A binder for this site on HycH, a formate hydrogenlyase maturation protein from Eggerthellaceae, had to meet a largely helical surface of mixed chemistry. Leucines, an isoleucine and a tyrosine offered nonpolar contact, but they lay among lysines, acids and neutral polar groups that are costly to bury without a partner.

Target sequence: MGKKVVFYRLTAKFVDSAVDIPEEVSNIMYYTLSVGHHTGVADCLSPCLSCSMDTYCSIVSHIDSQEARYKLEGIMRFGEIQIDKVHVPALAKALKKELQSLYLRKTSKLYAAEITWLTQFLDLLEEVRTQTAMYMMGRLTDEQ

Starting nanobody: EVQLVESGGGLVQAGGSLRLSCVASGIILSLHGMAWYRQPPGNERDWVATIVHDLIIIADSVKGRFTVSRDNAKNTLYLQMNSLEPEDTATYYCWDITTKIWGQGTLVTVSS

Here is the predicted structure of the unmutated complex.
């Protein structure tokens, strides 16, 4: 029984029309959405990618970029990271380089789990880049 | 259901060219990492090329001769094979890295 790393899709929802929300609840709803999605309330999270801690550490250990590695190591240091549009260029560049290395060194059979995760994570980074309000949260969780 | 269907294989003389197609259904191909593999007669499947968004990786053995592209409107992945050699004879497969689905393959035979 070990730890897992799980990433969740989130959508930043901004309620900017007073017509749709009664005034007496508007401040409560806005605050709840901001605090909830910032604090990572579990009921608002949609899991989209997971791997074992061993797989995650293997991936992170091969990252050449200090900026990208430091960001992803936040899972180990803080238990949680947020990934939004400003993070995508450095992460995508670094993880594409790692994926390329695994193929060119002919290690793709040995690192099949890492390659699958990297490919799926790059897909999710593209979603974050292109979808207006999307971001991700990564968390270290216990398997129960 | 995800399906990948390869086509475009056949018999070609050494030095010739072929373009293979892999038509996908059940996925939006541009949102998935895709790869080409080949299996020479009596051998294991060998990796040929991978495409993930704008990243294209080609195996050294075919670099400079093979290229990968896709047509998102047709949901199709392509392998352009130029300057073919007899050792390129194999069944070629497309592979969706995300869903782990193989196509059924298309046979390429390169004669001397």
């Amino acid at each position: 029984m070990g730890k897992k790393v799980v990433f969740y899709r989130l959508t930043a929802k901004f309620v900017d029309s007073a017509v749709d929300i009664p005034e007496e609840v508007s401040n409560i709803m806005y605050y709840t959405l901001s605090v909830g999605h910032h604090t990572g309330v579990a009921d608002c999270l949609s899991p989209c990618l997971s791997c074992s801690m061993d797989t995650y550490c293997s991936i992170v250990s091969h990252i050449d970029s200090q900026e990208a590695r430091y960001k992803l190591e936040g899972i180990m240091r803080f238990g949680e990271i947020q990934i939004d549009k400003v993070h995508v260029p450095a992460l995508a560049k670094a993880l594409k380089k790692e994926l390329q290395s695994l193929y060119l060194r002919k290690t793709s059979k040995l690192y099949a789990a890492e390659i699958t995760w990297l490919t799926q994570f790059l897909d999710l980074l593209e979603e974050v880049r292109t979808q207006t309000a999307m971001y991700m949260m990564g968390r270290l969780t216990d398997e129960q | 259901e995800v399906q990948l269907v390869e086509s475009g294989g056949g018999l070609v003389q050494a030095g010739g060219s072929l373009r293979l197609s892999c038509v996908a259904s059940g996925i939006i191909l541009s949102l998935h990492g895709m790869a080409w593999y080949r299996q020479p007669p009596g051998n294991e499947r060998d990796w040929v090329a991978t495409i993930v968004h704008d990243l294209i990786i080609i195996a050294d053995s075919v670099k400079g001769r093979f290229t990968v592209s896709r047509d998102n409107a047709k949901n199709t992945l392509y392998l352009q094979m130029n300057s073919l050699e007899p050792e390129d004879t194999a069944t070629y497969y497309c592979w969706d890295i995300t869903t782990k689905i193989w196509g059924q393959g298309t046979l390429v035979t390169v004669s001397s």

Residues were numbered sequentially along each chain, not by an antibody scheme. All structures and binding outcomes here came from computation, not measurement.

At the start, the binder's framework E44 formed a salt bridge with target K109, and its W47 lay against target Y103. CDR2 reached from target K96 to E126, while CDR3 met target T119, Q120 and D123. Each round was built on the incumbent, the best design so far, and compared with it.

Round 1 tried T50W+H53N in CDR2. T50 had hydrogen-bonded to and rested on target Y103, while H53 had hydrogen-bonded to target D123 and touched E126. The variant came out far behind in the prediction, with no reliable placement on the target. Tryptophan may have crowded Y103, or asparagine may have fallen short of D123.

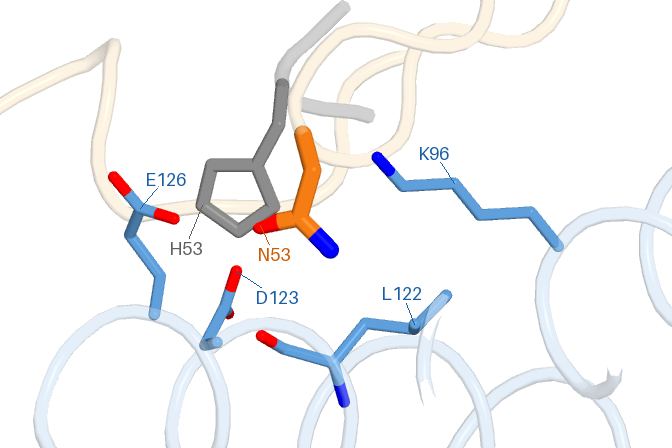
H53N laid onto the incumbent's pose near target K96, L122, D123 and E126, with the old side chain gray, the new one orange and target residues blue. In every panel, a dashed line is a polar contact in that particular model; the text follows the consensus of the predictions, so the two can differ.

Round 2, T50Q+D54Q, changed the same threonine and the CDR2 aspartate that formed a salt bridge with target K96. Predicted binding was much weaker, and the binding mode was uncertain. Glutamine could not supply a charge to pair with K96, a possible cause alongside the longer side chain at 50.

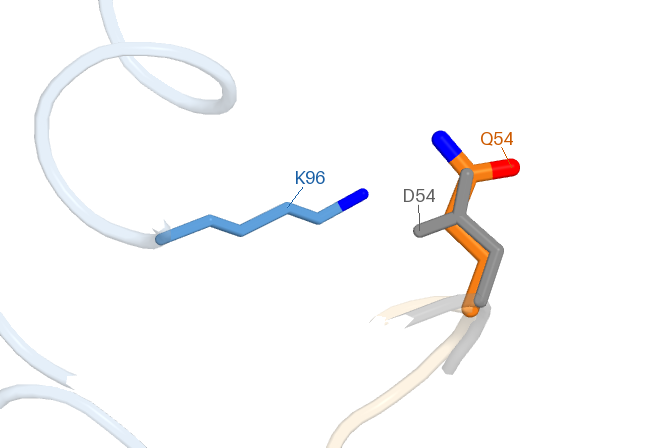
D54Q laid onto the incumbent's pose beside target K96.

Round 3 combined H53Y+D54Q, replacing the binder's partners for target D123 and K96. The pair was expected to reduce affinity sharply, and no trustworthy complex emerged. Disturbing neighboring polar contacts together may have left CDR2 poorly anchored.

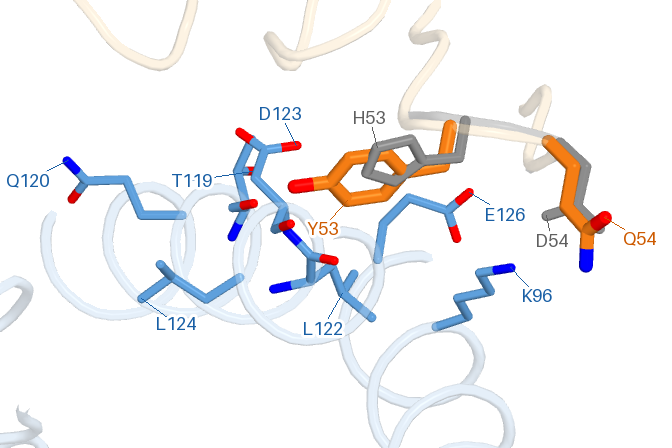
H53Y+D54Q laid onto the incumbent's pose, with target residues including K96, L122, D123 and E126.

In round 4, H32Y+V52T altered a CDR1 histidine that grazed target D123 and a CDR2 valine that sat against target L122. This design fell far behind in the prediction and could not be placed with confidence. Threonine would have brought a hydroxyl to a nonpolar contact, though the larger ring at 32 could equally have been responsible.

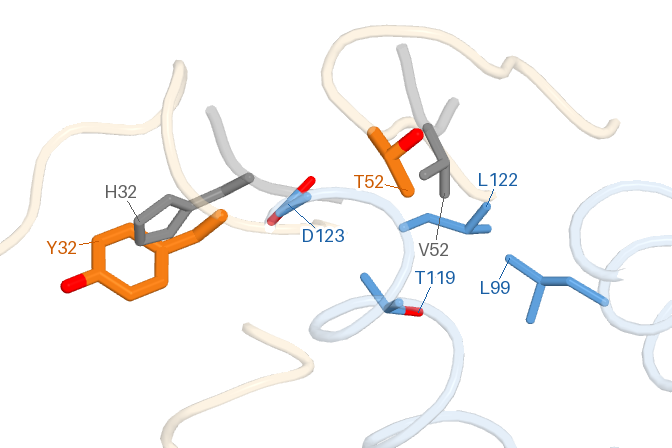
H32Y+V52T with target L99, T119, L122 and D123.

Round 5 tested H53E+T98N. Both old residues had hydrogen-bonded to target D123, and T98, in CDR3, had also leaned on target Q120. Predicted binding was far weaker, with no dependable pose. A glutamate facing the acidic D123 and E126 was a plausible source of repulsion.

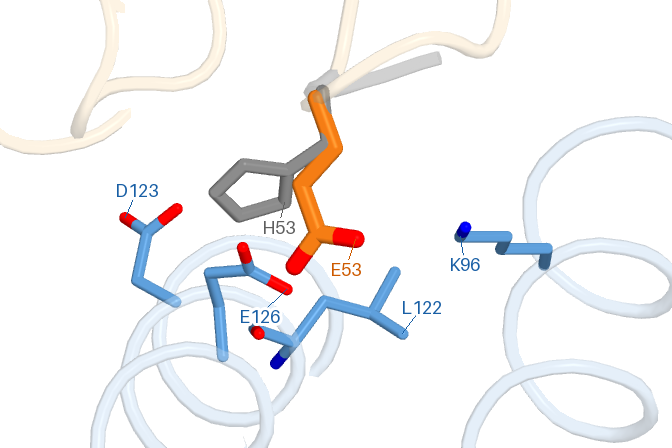
H53E laid onto the incumbent's pose near target K96, L122, D123 and E126.

Round 6, H53L+D54N, returned to the residues that engaged target D123 and K96. A large reduction in affinity was expected, and the docking was again unresolved. Leucine had no side-chain hydrogen bond to offer and asparagine no charge, so either loss could have mattered.

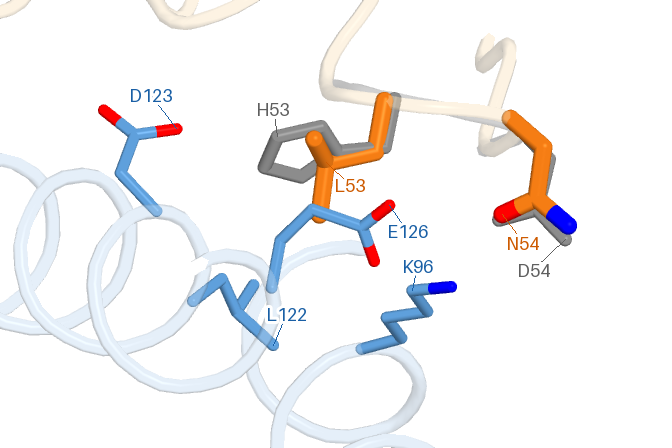
H53L+D54N laid onto the incumbent's pose near target K96, L122, D123 and E126.

Round 7 made T98N+K100Q in CDR3, where T98 had contacted target Q120 and D123 and K100 had only brushed target T116. The variant came out ahead in the prediction and became the incumbent. N98 kept a hydrogen bond to D123 and the binder's new Q100 formed one with T116, although V52 lost its contact with target L122. The added bond may have helped, but neither mutation was tested alone. The result also pointed to H53E as the likelier trouble in round 5.

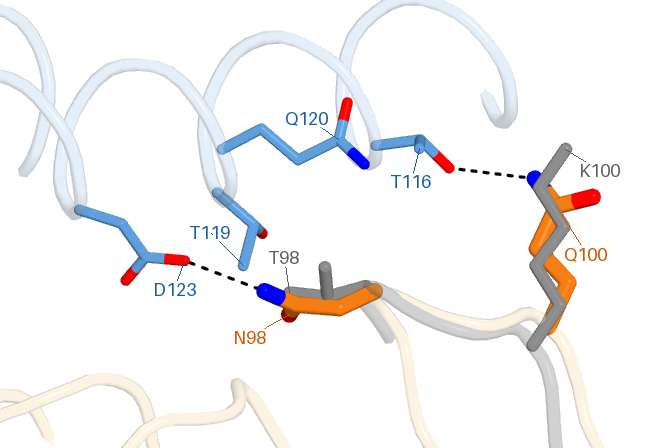
T98N+K100Q with target T116, T119, Q120 and D123.

Round 8 introduced I97V+T99G, also in CDR3. I97 had rested on target T119, and T99 had made no consistent contact. Predicted binding was stronger, and both mutations were carried forward. V97 still met T119, G99 made no lasting contact, N98 settled against target Q120, and V52 lost touch with target L99. Smaller residues may have let the loop seat better, though the contacts did not clearly explain the gain.

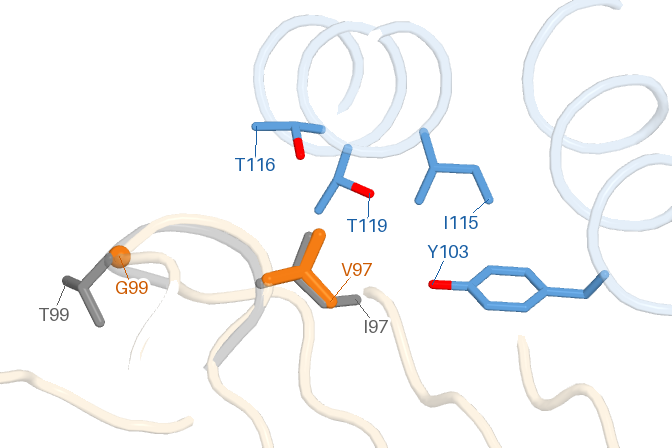
I97V+T99G with target Y103, I115, T116 and T119.

Round 9 was Q100R alone, replacing the binder glutamine that hydrogen-bonded to target T116. It came out about level in the prediction, so the incumbent stayed. Arginine lay against T116 without that bond, while the V97 backbone gained one to the same threonine. The changes may have offset each other.

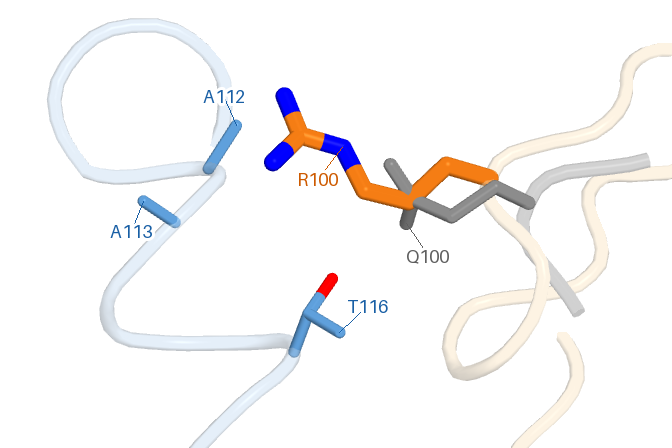
Q100R with target A112, A113 and T116.

Round 10 paired L31H+D54L. L31, in CDR1, had been at the fringe of target D123, and D54 had held the salt bridge to target K96. Predicted binding was much weaker, and no credible pose was found. Leucine would have left the lysine without its counter-charge, although an effect of H31 could not be excluded.

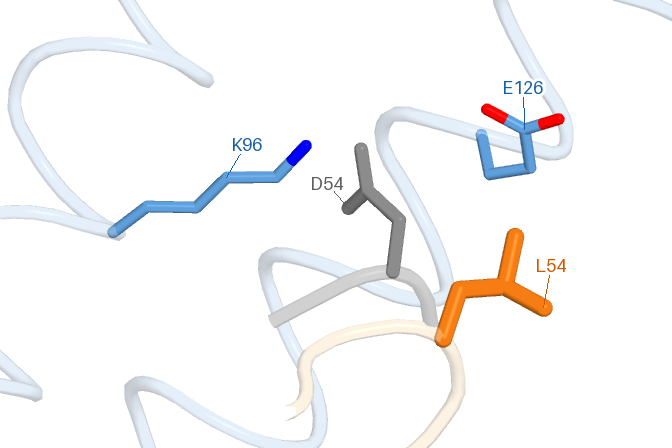
D54L with target K96 and E126.

In round 11, N98R replaced the asparagine that touched target Q120 and hydrogen-bonded to D123. The mutation was expected to reduce affinity and was not kept. R98 made a backbone hydrogen bond to Q120 but no bond to D123, and came close to the target's R9. Binder H53 lost its packing against D123, while G33 gained a backbone bond to that aspartate and I57 reached target L99. Repulsion between the arginines and the lost bond at 98 probably outweighed those gains.

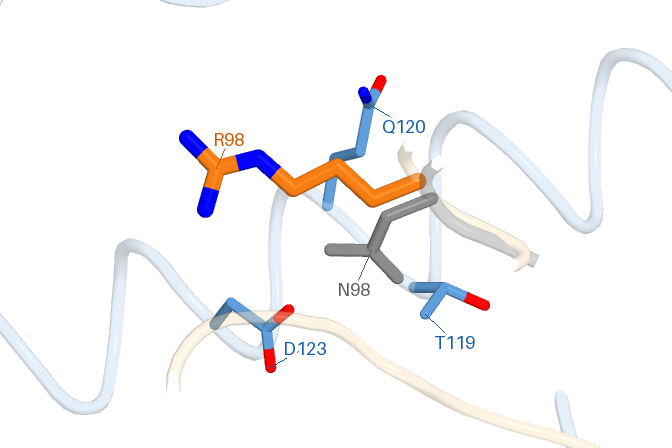
N98R with target T119, Q120 and D123.

Round 12, G33H+L55Q, changed a CDR1 glycine that skimmed target T119 and a CDR2 leucine that lay along target K96. The design finished far behind in the prediction, without a well-defined binding mode. There may have been no room for a ring at 33, or glutamine may have suited the lysine's hydrocarbon stem less well.

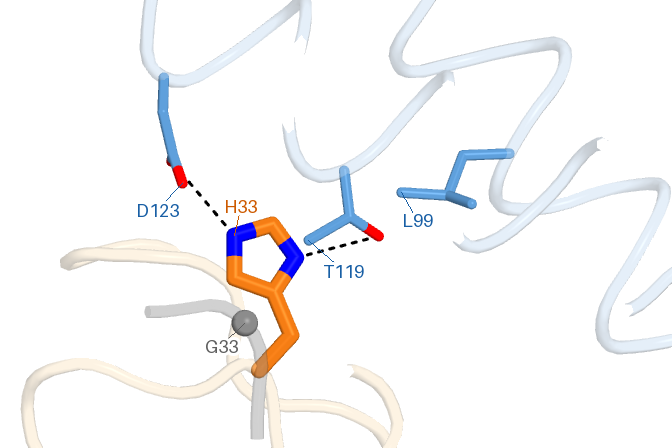
G33H with target L99, T119 and D123.

Round 13 tried N98S, again replacing the asparagine that met target Q120 and D123. It was expected to enhance affinity, and the variant became the incumbent. S98 hydrogen-bonded to D123 and, through its backbone, to Q120. Binder H53 gained a bond to the backbone of target L122, and binder Q100 packed against target T116. The short hydroxyl side chain seemed to satisfy the aspartate while letting both loops fit more closely.

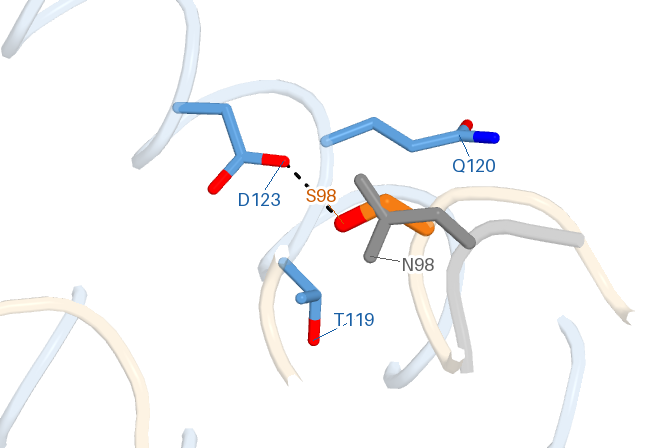
N98S with target T119, Q120 and D123.

Round 14 tested G33L+H53M. G33 had lightly touched target T119 and D123, while H53 had bonded to target D123 and the L122 backbone and rested against E126. Predicted binding was far weaker, and the complex could not be modelled reliably. Methionine could not reproduce the histidine's hydrogen bonds, and leucine may have been too bulky at 33.

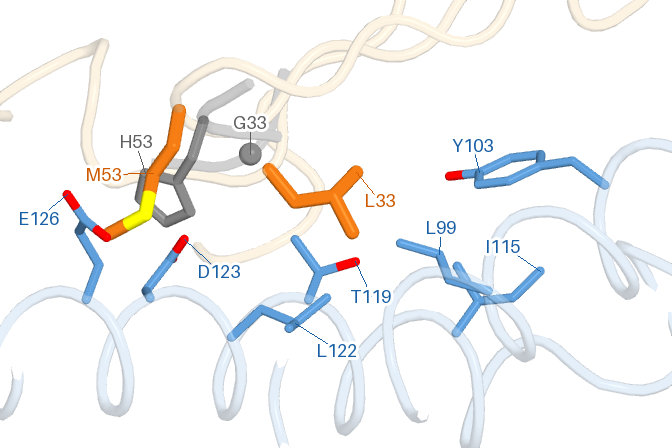
G33L+H53M laid onto the incumbent's pose, with target residues including T119, L122, D123 and E126.

Round 15 made L55F+I57V in CDR2. L55 had lain on target K96, and I57 against the target's Q100, Y103 and L104. The pair came out behind in the prediction. F55 still met K96, but V57 no longer reached Y103, and H53 lost its bond to the target L122 backbone. The shorter valine may have underfilled its patch, or phenylalanine may have shifted the loop.

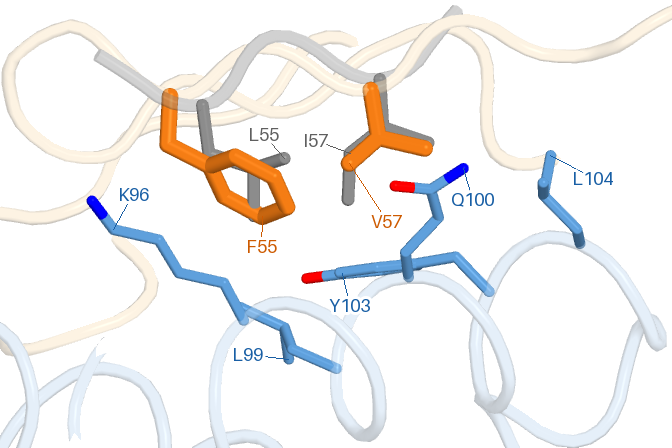
L55F+I57V with target K96, L99, Q100, Y103 and L104.

In round 16, S98A removed the hydroxyl from the serine that bonded to target D123 and, by its backbone, to Q120. Predicted binding was weaker. A98 made only glancing contact with either, and binder Q100 lost its packing on target T116. Small size alone therefore seemed insufficient at 98.

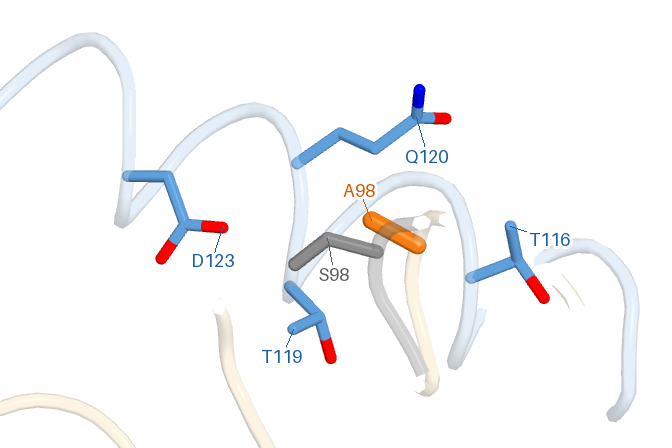
S98A with target T116, T119, Q120 and D123.

Round 17, V97Y, replaced the valine resting on target T119. The mutation was expected to reduce affinity. Y97 hydrogen-bonded to target Y103, touched I115, T116 and T119, and made a backbone bond to Q120. However, binder I57 lost target L104, S98 lost its bond to Q120, and binder Q100 lost its bond to T116. The large ring apparently won its contacts by displacing those of its neighbors.

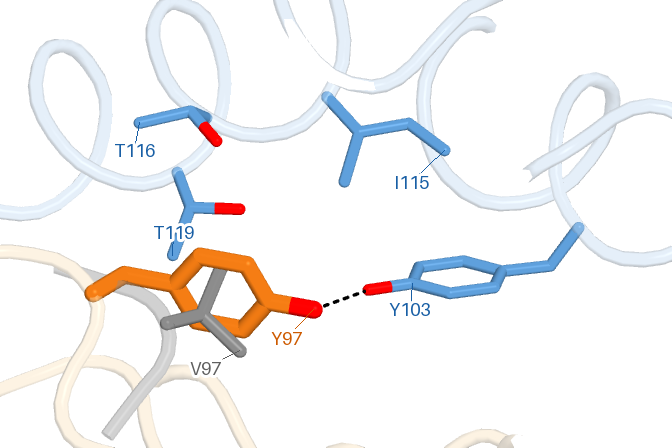
V97Y with target Y103, I115, T116 and T119.

The best design overall was that of round 13, carrying I97V+T98S+T99G+K100Q relative to the start. Its predicted binding was far stronger than the starting nanobody's, and its interface was modelled with confidence.

Final sequence: EVQLVESGGGLVQAGGSLRLSCVASGIILSLHGMAWYRQPPGNERDWVATIVHDLIIIADSVKGRFTVSRDNAKNTLYLQMNSLEPEDTATYYCWDVSGQIWGQGTLVTVSS

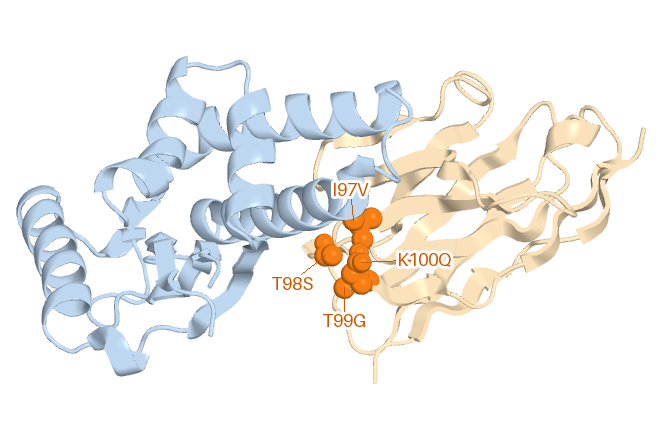
The final complex, with the target pale blue, the binder pale orange and side chains that differ from the start shown as orange spheres.

The predictions favored keeping the binder's CDR2 intact: H53 as a hydrogen-bonding partner for target D123 and the L122 backbone, an acid at 54 for target K96, and T50 for target Y103. Aliphatic V52, L55 and I57 supplied the surrounding packing. These positions were mutated only in pairs, so their individual importance remained an inference. Framework E44 and W47 met target K109 and Y103 but were never varied.

In CDR3, the predictions favored a small hydroxyl at 98 for target D123, the best-supported preference, and a compact aliphatic residue at 97 for target T119. Glycine at 99 accompanied that valine, and either glutamine or arginine served at 100, beside target T116. They disfavored arginine or alanine at 98, tyrosine at 97 and, less certainly, bulk at 33 or loss of the charge at 54.